# A nanobody against a Caballeronia DSBH domain protein

## The starting design

The starting design is a 121-residue nanobody (VHH) modelled with all three CDR loops against a DSBH domain containing protein from Caballeronia. The target sequence may be just one domain of that protein.

Target sequence: MLDAKLINLSAVAEQTKAGYFNQVLTKVNDHAVHLSVMDAPFFWHFHPDSDEVFIVIEGVLLVELETARYELKEGEMLTVPAGVRHRTSPLTPRSVNLTVEKINAESVRVS

Starting nanobody: QVQLVESGGGLVQAGGSLRLSCAASGFTFSTEVMYWYRQAPGKEREWVAAISSDGGITRYADSVKGRFTISRDNAKNTVYLQMNSLKPEDTAVYYCNVKRLRSPISSGDYWGQGTQVTVSA

A model of the two together, with the target as the first chain:
Amino acid sequence: MLDAKLINLSAVAEQTKAGYFNQVLTKVNDHAVHLSVMDAPFFWHFHPDSDEVFIVIEGVLLVELETARYELKEGEMLTVPAGVRHRTSPLTPRSVNLTVEKINAESVRVS
Amino acid sequence: QVQLVESGGGLVQAGGSLRLSCAASGFTFSTEVMYWYRQAPGKEREWVAAISSDGGITRYADSVKGRFTISRDNAKNTVYLQMNSLKPEDTAVYYCNVKRLRSPISSGDYWGQGTQVTVSA
Repeated sequence: MLDAKLINLSAVAEQTKAGYFNQVLTKVNDHAVHLSVMDAPFFWHFHPDSDEVFIVIEGVLLVELETARYELKEGEMLTVPAGVRHRTSPLTPRSVNLTVEKINAESVRVS
Repeated sequence: QVQLVESGGGLVQAGGSLRLSCAASGFTFSTEVMYWYRQAPGKEREWVAAISSDGGITRYADSVKGRFTISRDNAKNTVYLQMNSLKPEDTAVYYCNVKRLRSPISSGDYWGQGTQVTVSA
């Protein structure tokens, strides 16, 4: 990237009014920042080769692990370590979050 | 097939209380977040409350916080909405909702037929 890149997160999220949306927004070295918009649960899965950071910017995201549940509100962040099974669901009708993980991180569906 | 059946609506005076129930079948209830929505005449359907699969986490729309309580009984496949300190603006059809995984043949969004709540001044 030769120039700085300005991204308005709310503007990107507003392109999806209903349903699921996931897009790589930008890359930082060998990691990518994604934006996700959710109005329904995602399936249980894990990433054997990458941690995954969740940062909520709109609504409330429920992050379920086998051992614990986390309610992530706007401005809250959670790291799910590599290999840890998890599922995400909006607890509000809609949620918007960023994730940070390795570029092309493997995703293994559990259920 | 997914079925959601609401009950417990009725006519009540302002300041009163009602308890709504939603009986669920056709899916594994204990693994899903459950929601209540409502729709007043001439208005769009609005979210009211949500409860996590085990009941440990709840969220409410600002307009009902402190007055409404969502709960669930996973042994009975039932979600409840306790409505206290009812106001005329709470008058609406109340809907139970579950959002499940999307597939090529399903949107994943399921609704009951609703139960009418009418709050008189």

Every structure and effect on binding here is a model's prediction, presumably a reasonable guess, and none has been measured. Numbering is sequential along each chain and follows no antibody scheme.

In CDR1, the backbone of T31 hydrogen-bonds to target R87, E32 forms a salt bridge with the same arginine, and Y35 hydrogen-bonds to the backbone of target P90. Framework residue W47 rests on target T92 and P93.

In CDR2, A50, I57 and R59 gather around target L91, with the latter two also against target E71. S53 hydrogen-bonds to target E64, while D54 and R59 form salt bridges with target R69 and E71, respectively.

CDR3 lies along a target loop, with K99 on target A40, L101 on target F42 and F43, and R102 paired with target D39.

Each trial makes one swap in the current lead, which at first is the starting design.

## CDR3 and CDR1, facing target F43 and R87

Q: What does L101T do in CDR3?

A: It comes out far behind in the prediction. Leucine lies against target F42 and F43, whereas the threonine variant has no reliable placement on the target. A small side chain bearing a hydroxyl is probably a poor partner for these aromatic rings.

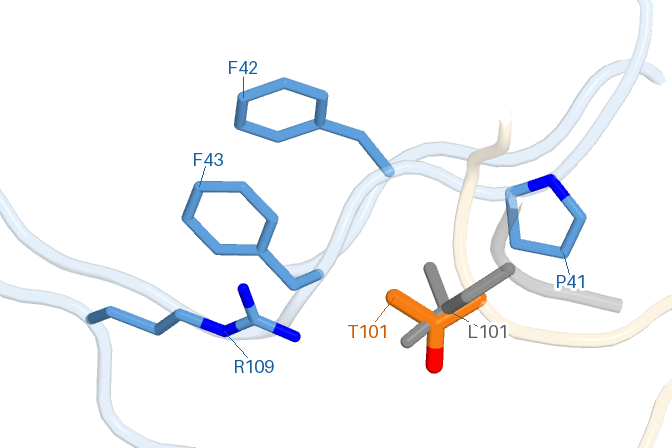
L101T near target P41, F42, F43 and R109, with the old side chain in gray, the new one in orange and target residues in blue. Here and below, any dashes link polar atoms that lie close in one sampled model; the text goes by what most predictions agree on, which may be fewer bonds.

Q: How does E32Q fare in CDR1?

A: The variant is far inferior by the score. Glutamate forms a salt bridge with target R87, and with glutamine the model cannot settle on a bound arrangement. The two side chains are similar in size, so the lost charge is the likely cause.

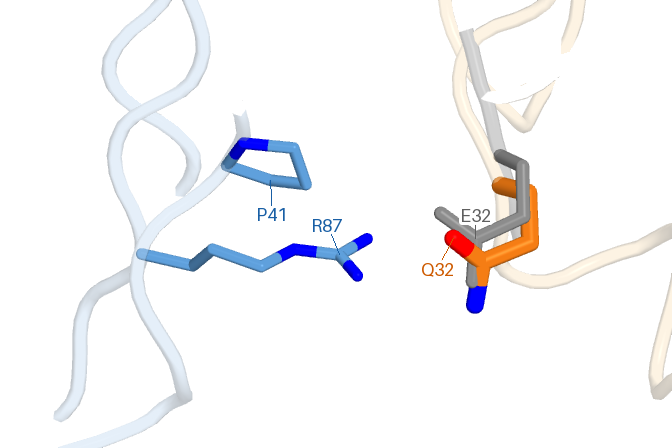
E32Q with target P41 and R87.

Q: What happens with L101V?

A: Valine comes out ahead in the prediction, and this design becomes the current lead. Position 101 keeps its contact with target F43 and trades F42 for P41, while binder K99 leaves target A40. Valine has nearly the shape of threonine but no hydroxyl, which suggests that the site favors a compact, fully nonpolar group.

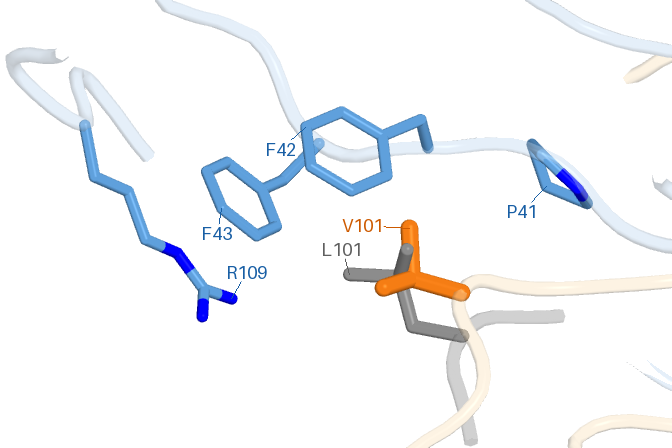
L101V among target P41, F42, F43 and R109.

Q: With V101 in place, what does T31V bring?

A: It is inferior by the score and is dropped. In the current lead T31 only grazes target R87, while V31 hydrogen-bonds to it through the backbone. That bond needs no particular side chain, and the contacts do not explain the setback.

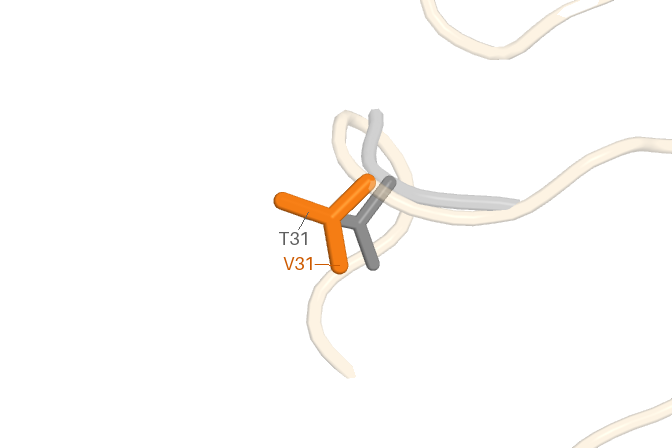
T31V, with no target residue near enough to draw.

Q: How does E32Q behave alongside V101?

A: Again the prediction puts it far behind. The current lead has the salt bridge from E32 to target R87, and the glutamine variant cannot be placed with confidence. The same result in two backgrounds strengthens the case for a negative charge here.

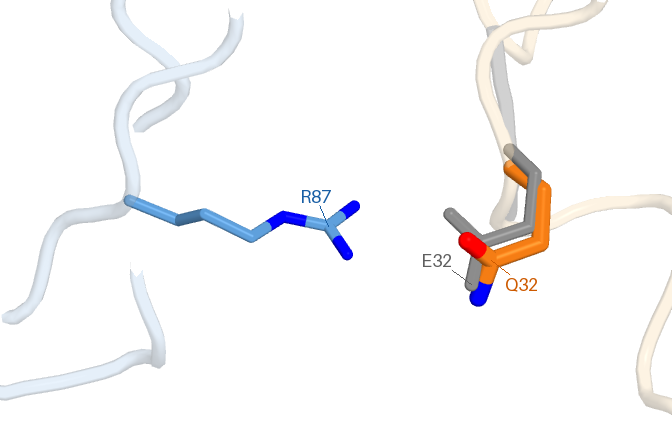
E32Q beside target R87.

## CDR2, facing target R69 and E71

Q: What is the effect of D54T?

A: This swap comes out behind in the prediction. Aspartate both lies against target R69 and forms a salt bridge with it, while neutral threonine keeps only the packing. Binder K99 returns to target A40, but that apparently does not make up for the missing charge pair.

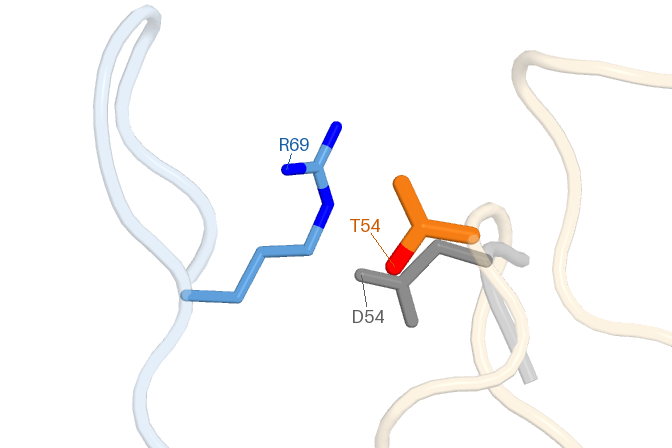
D54T next to target R69.

Q: And D54G?

A: By the score, glycine is far inferior, and no dependable complex emerges. Removing the side chain takes away both the charge and the surface that aspartate offers target R69. Glycine may also loosen the loop, which could help explain why it fares worse than threonine.

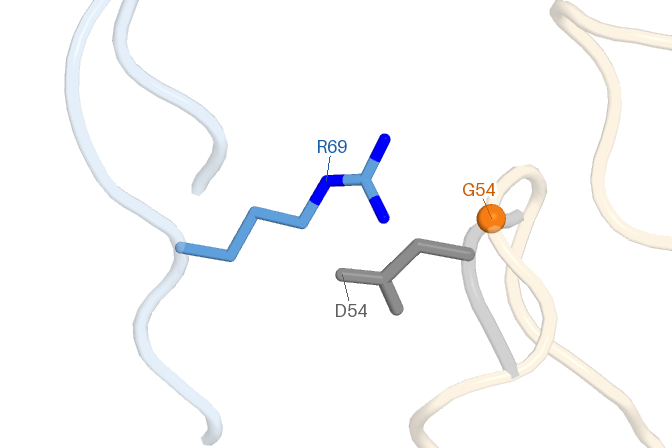
D54G next to target R69.

Q: What comes of I57N?

A: The design falls far behind in the prediction. Isoleucine rests against E71 on a target strand, and with asparagine the nanobody's position becomes uncertain. A polar amide probably cannot replace the hydrocarbon surface that covers this patch.

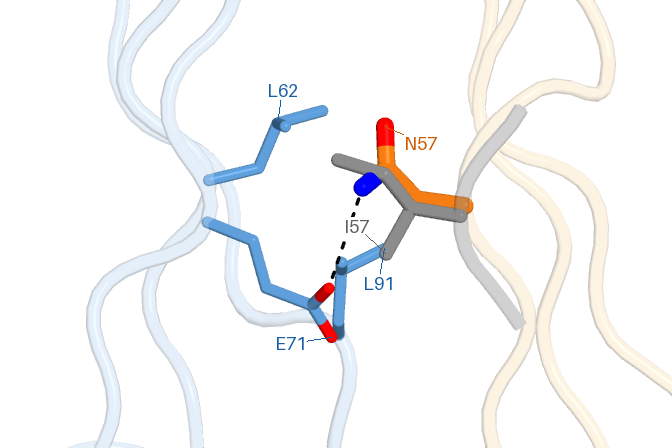
I57N with target L62, E71 and L91.

## CDR1 and CDR3, facing target R87, P90 and P41

Q: Where does T31E leave the design?

A: It is about level by the score, so the current lead keeps T31. Threonine's faint contact with target R87 becomes a backbone hydrogen bond, and binder W47 gains contact with target T92. The new glutamate forms no salt bridge, so an acid that is merely close to the arginine seems to add little.

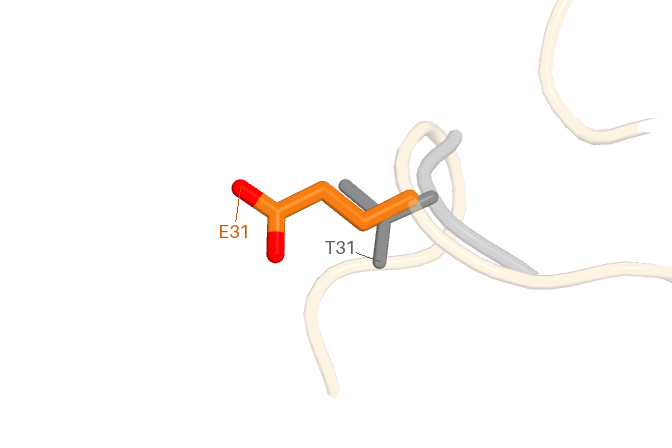
T31E, with no target residue within drawing range.

Q: How does Y35L fare?

A: Leucine is far inferior by the score. Tyrosine hydrogen-bonds to the backbone of target P90, while the leucine variant finds no convincing seat on the target. Leucine is shorter and its side chain cannot form hydrogen bonds, and either difference could matter.

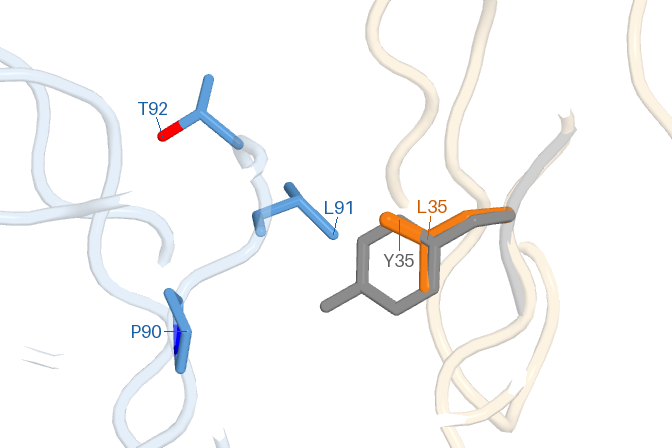
Y35L, overlaid on the earlier design's pose, with target P90, L91 and T92.

Q: What about Y35F?

A: This too lands far behind in the prediction, without a trustworthy bound structure. Phenylalanine keeps the ring and lacks only the hydroxyl that reaches target P90. A ring of this size is apparently not enough without the hydrogen bond.

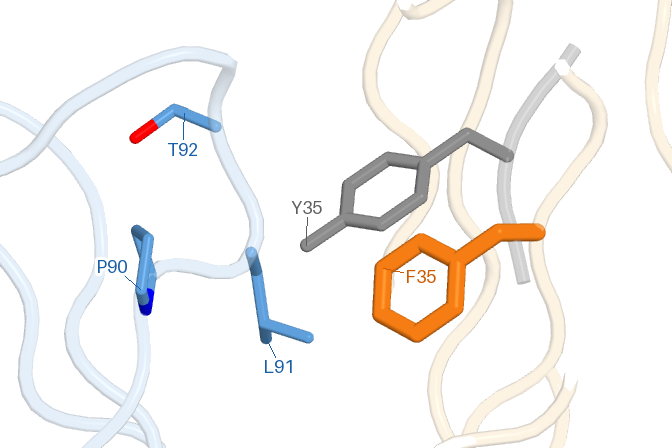
Y35F with target P90, L91 and T92.

Q: What does R100N do in CDR3?

A: It proves far inferior by the score, and the model loses confidence in how the chains meet. The arginine only brushes target A40 and P41, so its contacts do not account for so large a drop. It may help shape the loop that presents binder V101 and R102.

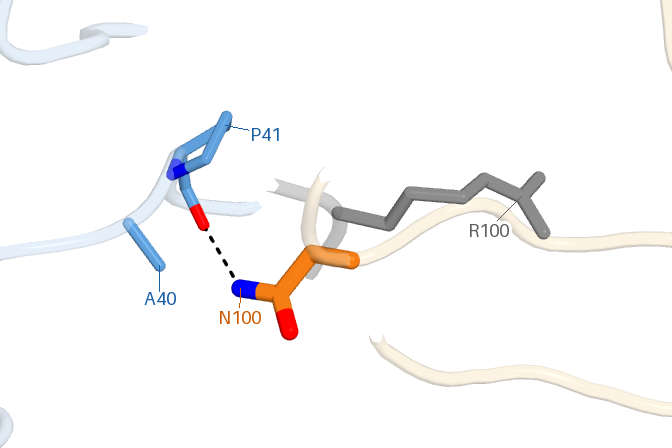
R100N near target A40 and P41.

Q: What happens with Y35W?

A: Tryptophan comes out ahead in the prediction and joins V101 in the current lead. The hydrogen bond to target P90 gives way to packing along target P90, L91, T92 and P93, while binder A50 loses contact with target L91. The broad double ring probably covers enough of this proline-rich stretch to do without the bond, as leucine and phenylalanine seemingly cannot.

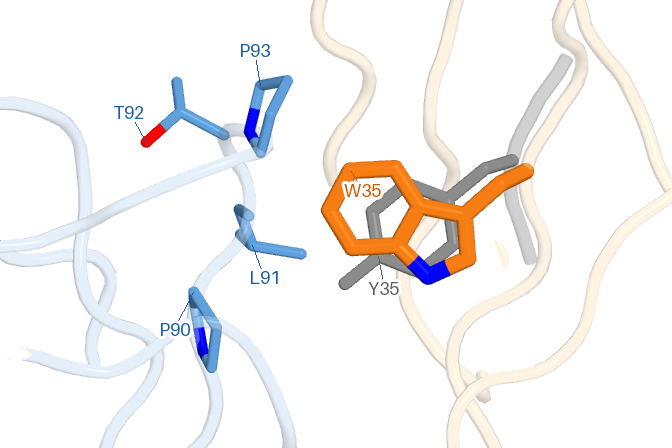
Y35W with target P90, L91, T92 and P93.

## CDR2 and CDR3, facing target E71, F43 and R69

Q: With W35 and V101 in place, what does R59E do in CDR2?

A: It is superior by the score and is carried into the current lead. Arginine lies against target V60 and L91 and forms a salt bridge with target E71. Glutamate lies against V60 and E71, putting two negative charges close together, which would normally be unfavorable.

Elsewhere, binder A50 regains target L91, binder S53 gains a hydrogen bond to target E64, and binder I57 meets target R69. A better seating of CDR2 as a whole may therefore outweigh the local repulsion.

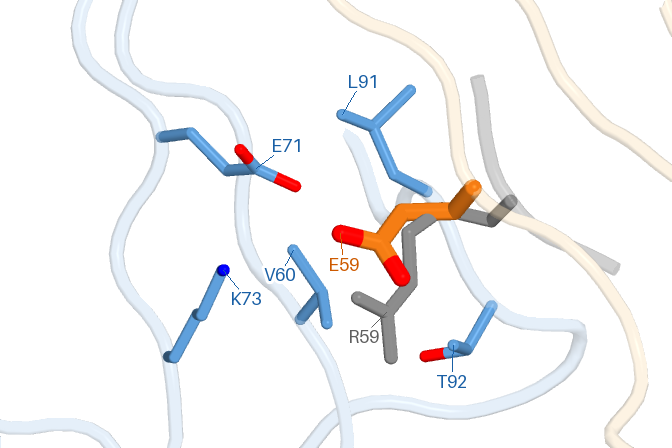
R59E with target V60, E71, K73, L91 and T92.

Q: How does V101L fare in this background?

A: Restoring leucine puts the design behind in the prediction, so valine stays. Position 101 shifts from target P41 and F43 back to F42 and F43, and binder E59 loses its packing against target E71. That distant change hints that the larger side chain alters how the whole nanobody sits.

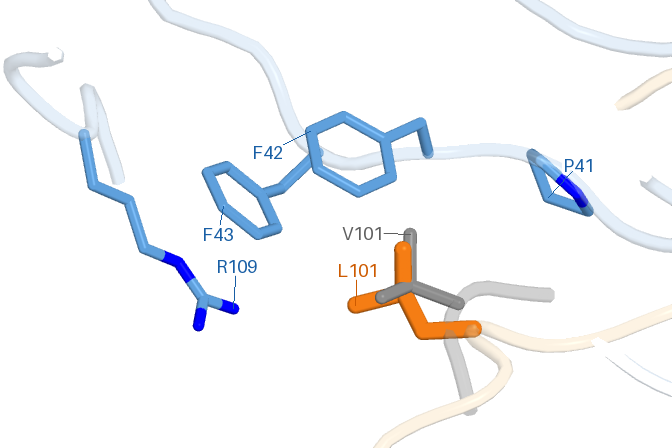
V101L among target P41, F42, F43 and R109.

Q: What is the result of E59A?

A: Alanine is far inferior by the score. Where glutamate lies against target V60 and E71, alanine makes only a glancing contact with target L91. Binder S53 also loses its hydrogen bond to target E64, and binder I57 comes off target L91. Although the repulsion is gone, the position seems to need a longer side chain to support CDR2.

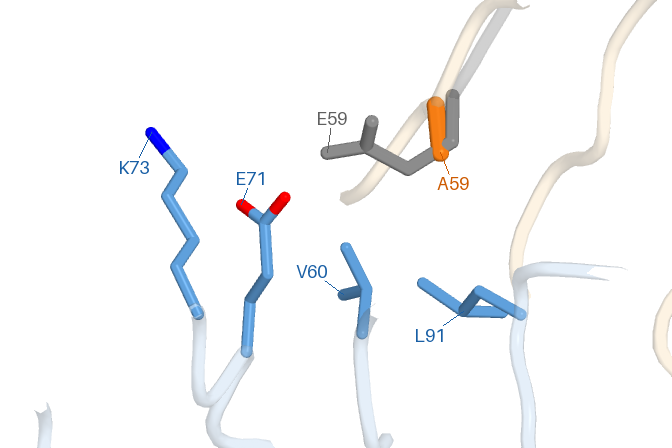
E59A with target V60, E71, K73 and L91.

Q: How does D54Q turn out?

A: Glutamine comes out behind in the prediction and is not kept. It still lies against target R69 but lacks aspartate's salt bridge, and binder I57 loses contact with that arginine. Together with the threonine and glycine trials, this points to the charge as valuable.

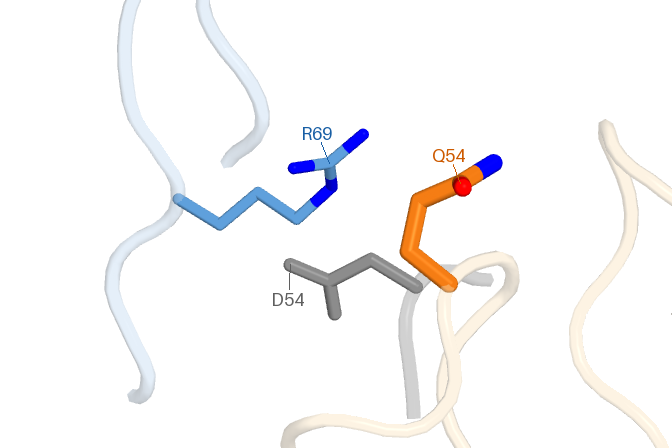
D54Q next to target R69.

## The complex as a whole

The best design overall carries Y35W/R59E/L101V. It is far superior to the start by the score, and its interface is predicted with confidence.

Final nanobody: QVQLVESGGGLVQAGGSLRLSCAASGFTFSTEVMWWYRQAPGKEREWVAAISSDGGITEYADSVKGRFTISRDNAKNTVYLQMNSLKPEDTAVYYCNVKRVRSPISSGDYWGQGTQVTVSA

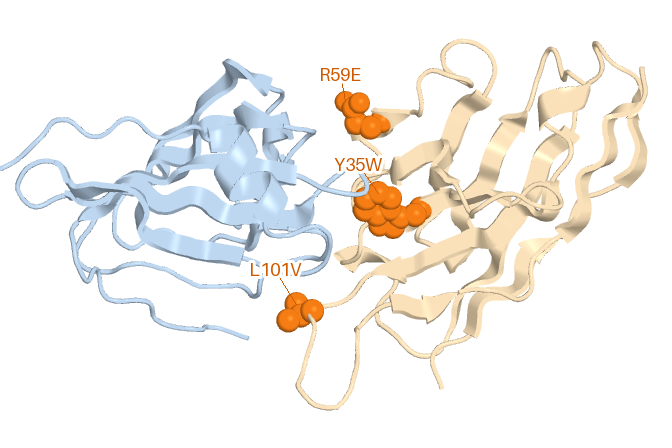
The whole final complex, with the target in pale blue, the nanobody in pale orange and the side chains that differ from the start as orange spheres.

## What the target wants from a binder

The predictions favor acidic side chains paired with the target's arginines: binder E32 with R87 and binder D54 with R69. Every neutral replacement tried at these positions falls behind. An extra acid at binder position 31 makes no clear difference, and valine there is unfavorable.

They also favor nonpolar side chains of the right size. Binder W35 spans target P90 through P93, with binder V33, W47 and A50 sharing that stretch. Binder I57 covers target R69, E71 and L91, and compact V101 suits target P41 and F43 better than leucine does. The swaps to avoid are leucine or phenylalanine at 35, asparagine at 57 and threonine at 101.

At binder position 59, the predictions prefer glutamate to arginine despite the nearby target E71, and strongly disfavor alanine. They also favor keeping binder R100 over asparagine, though it hardly touches the target. Binder S53, hydrogen-bonded to target E64 and R69, and binder R102, paired with target D39, complete the modelled interface, but no trial tests either.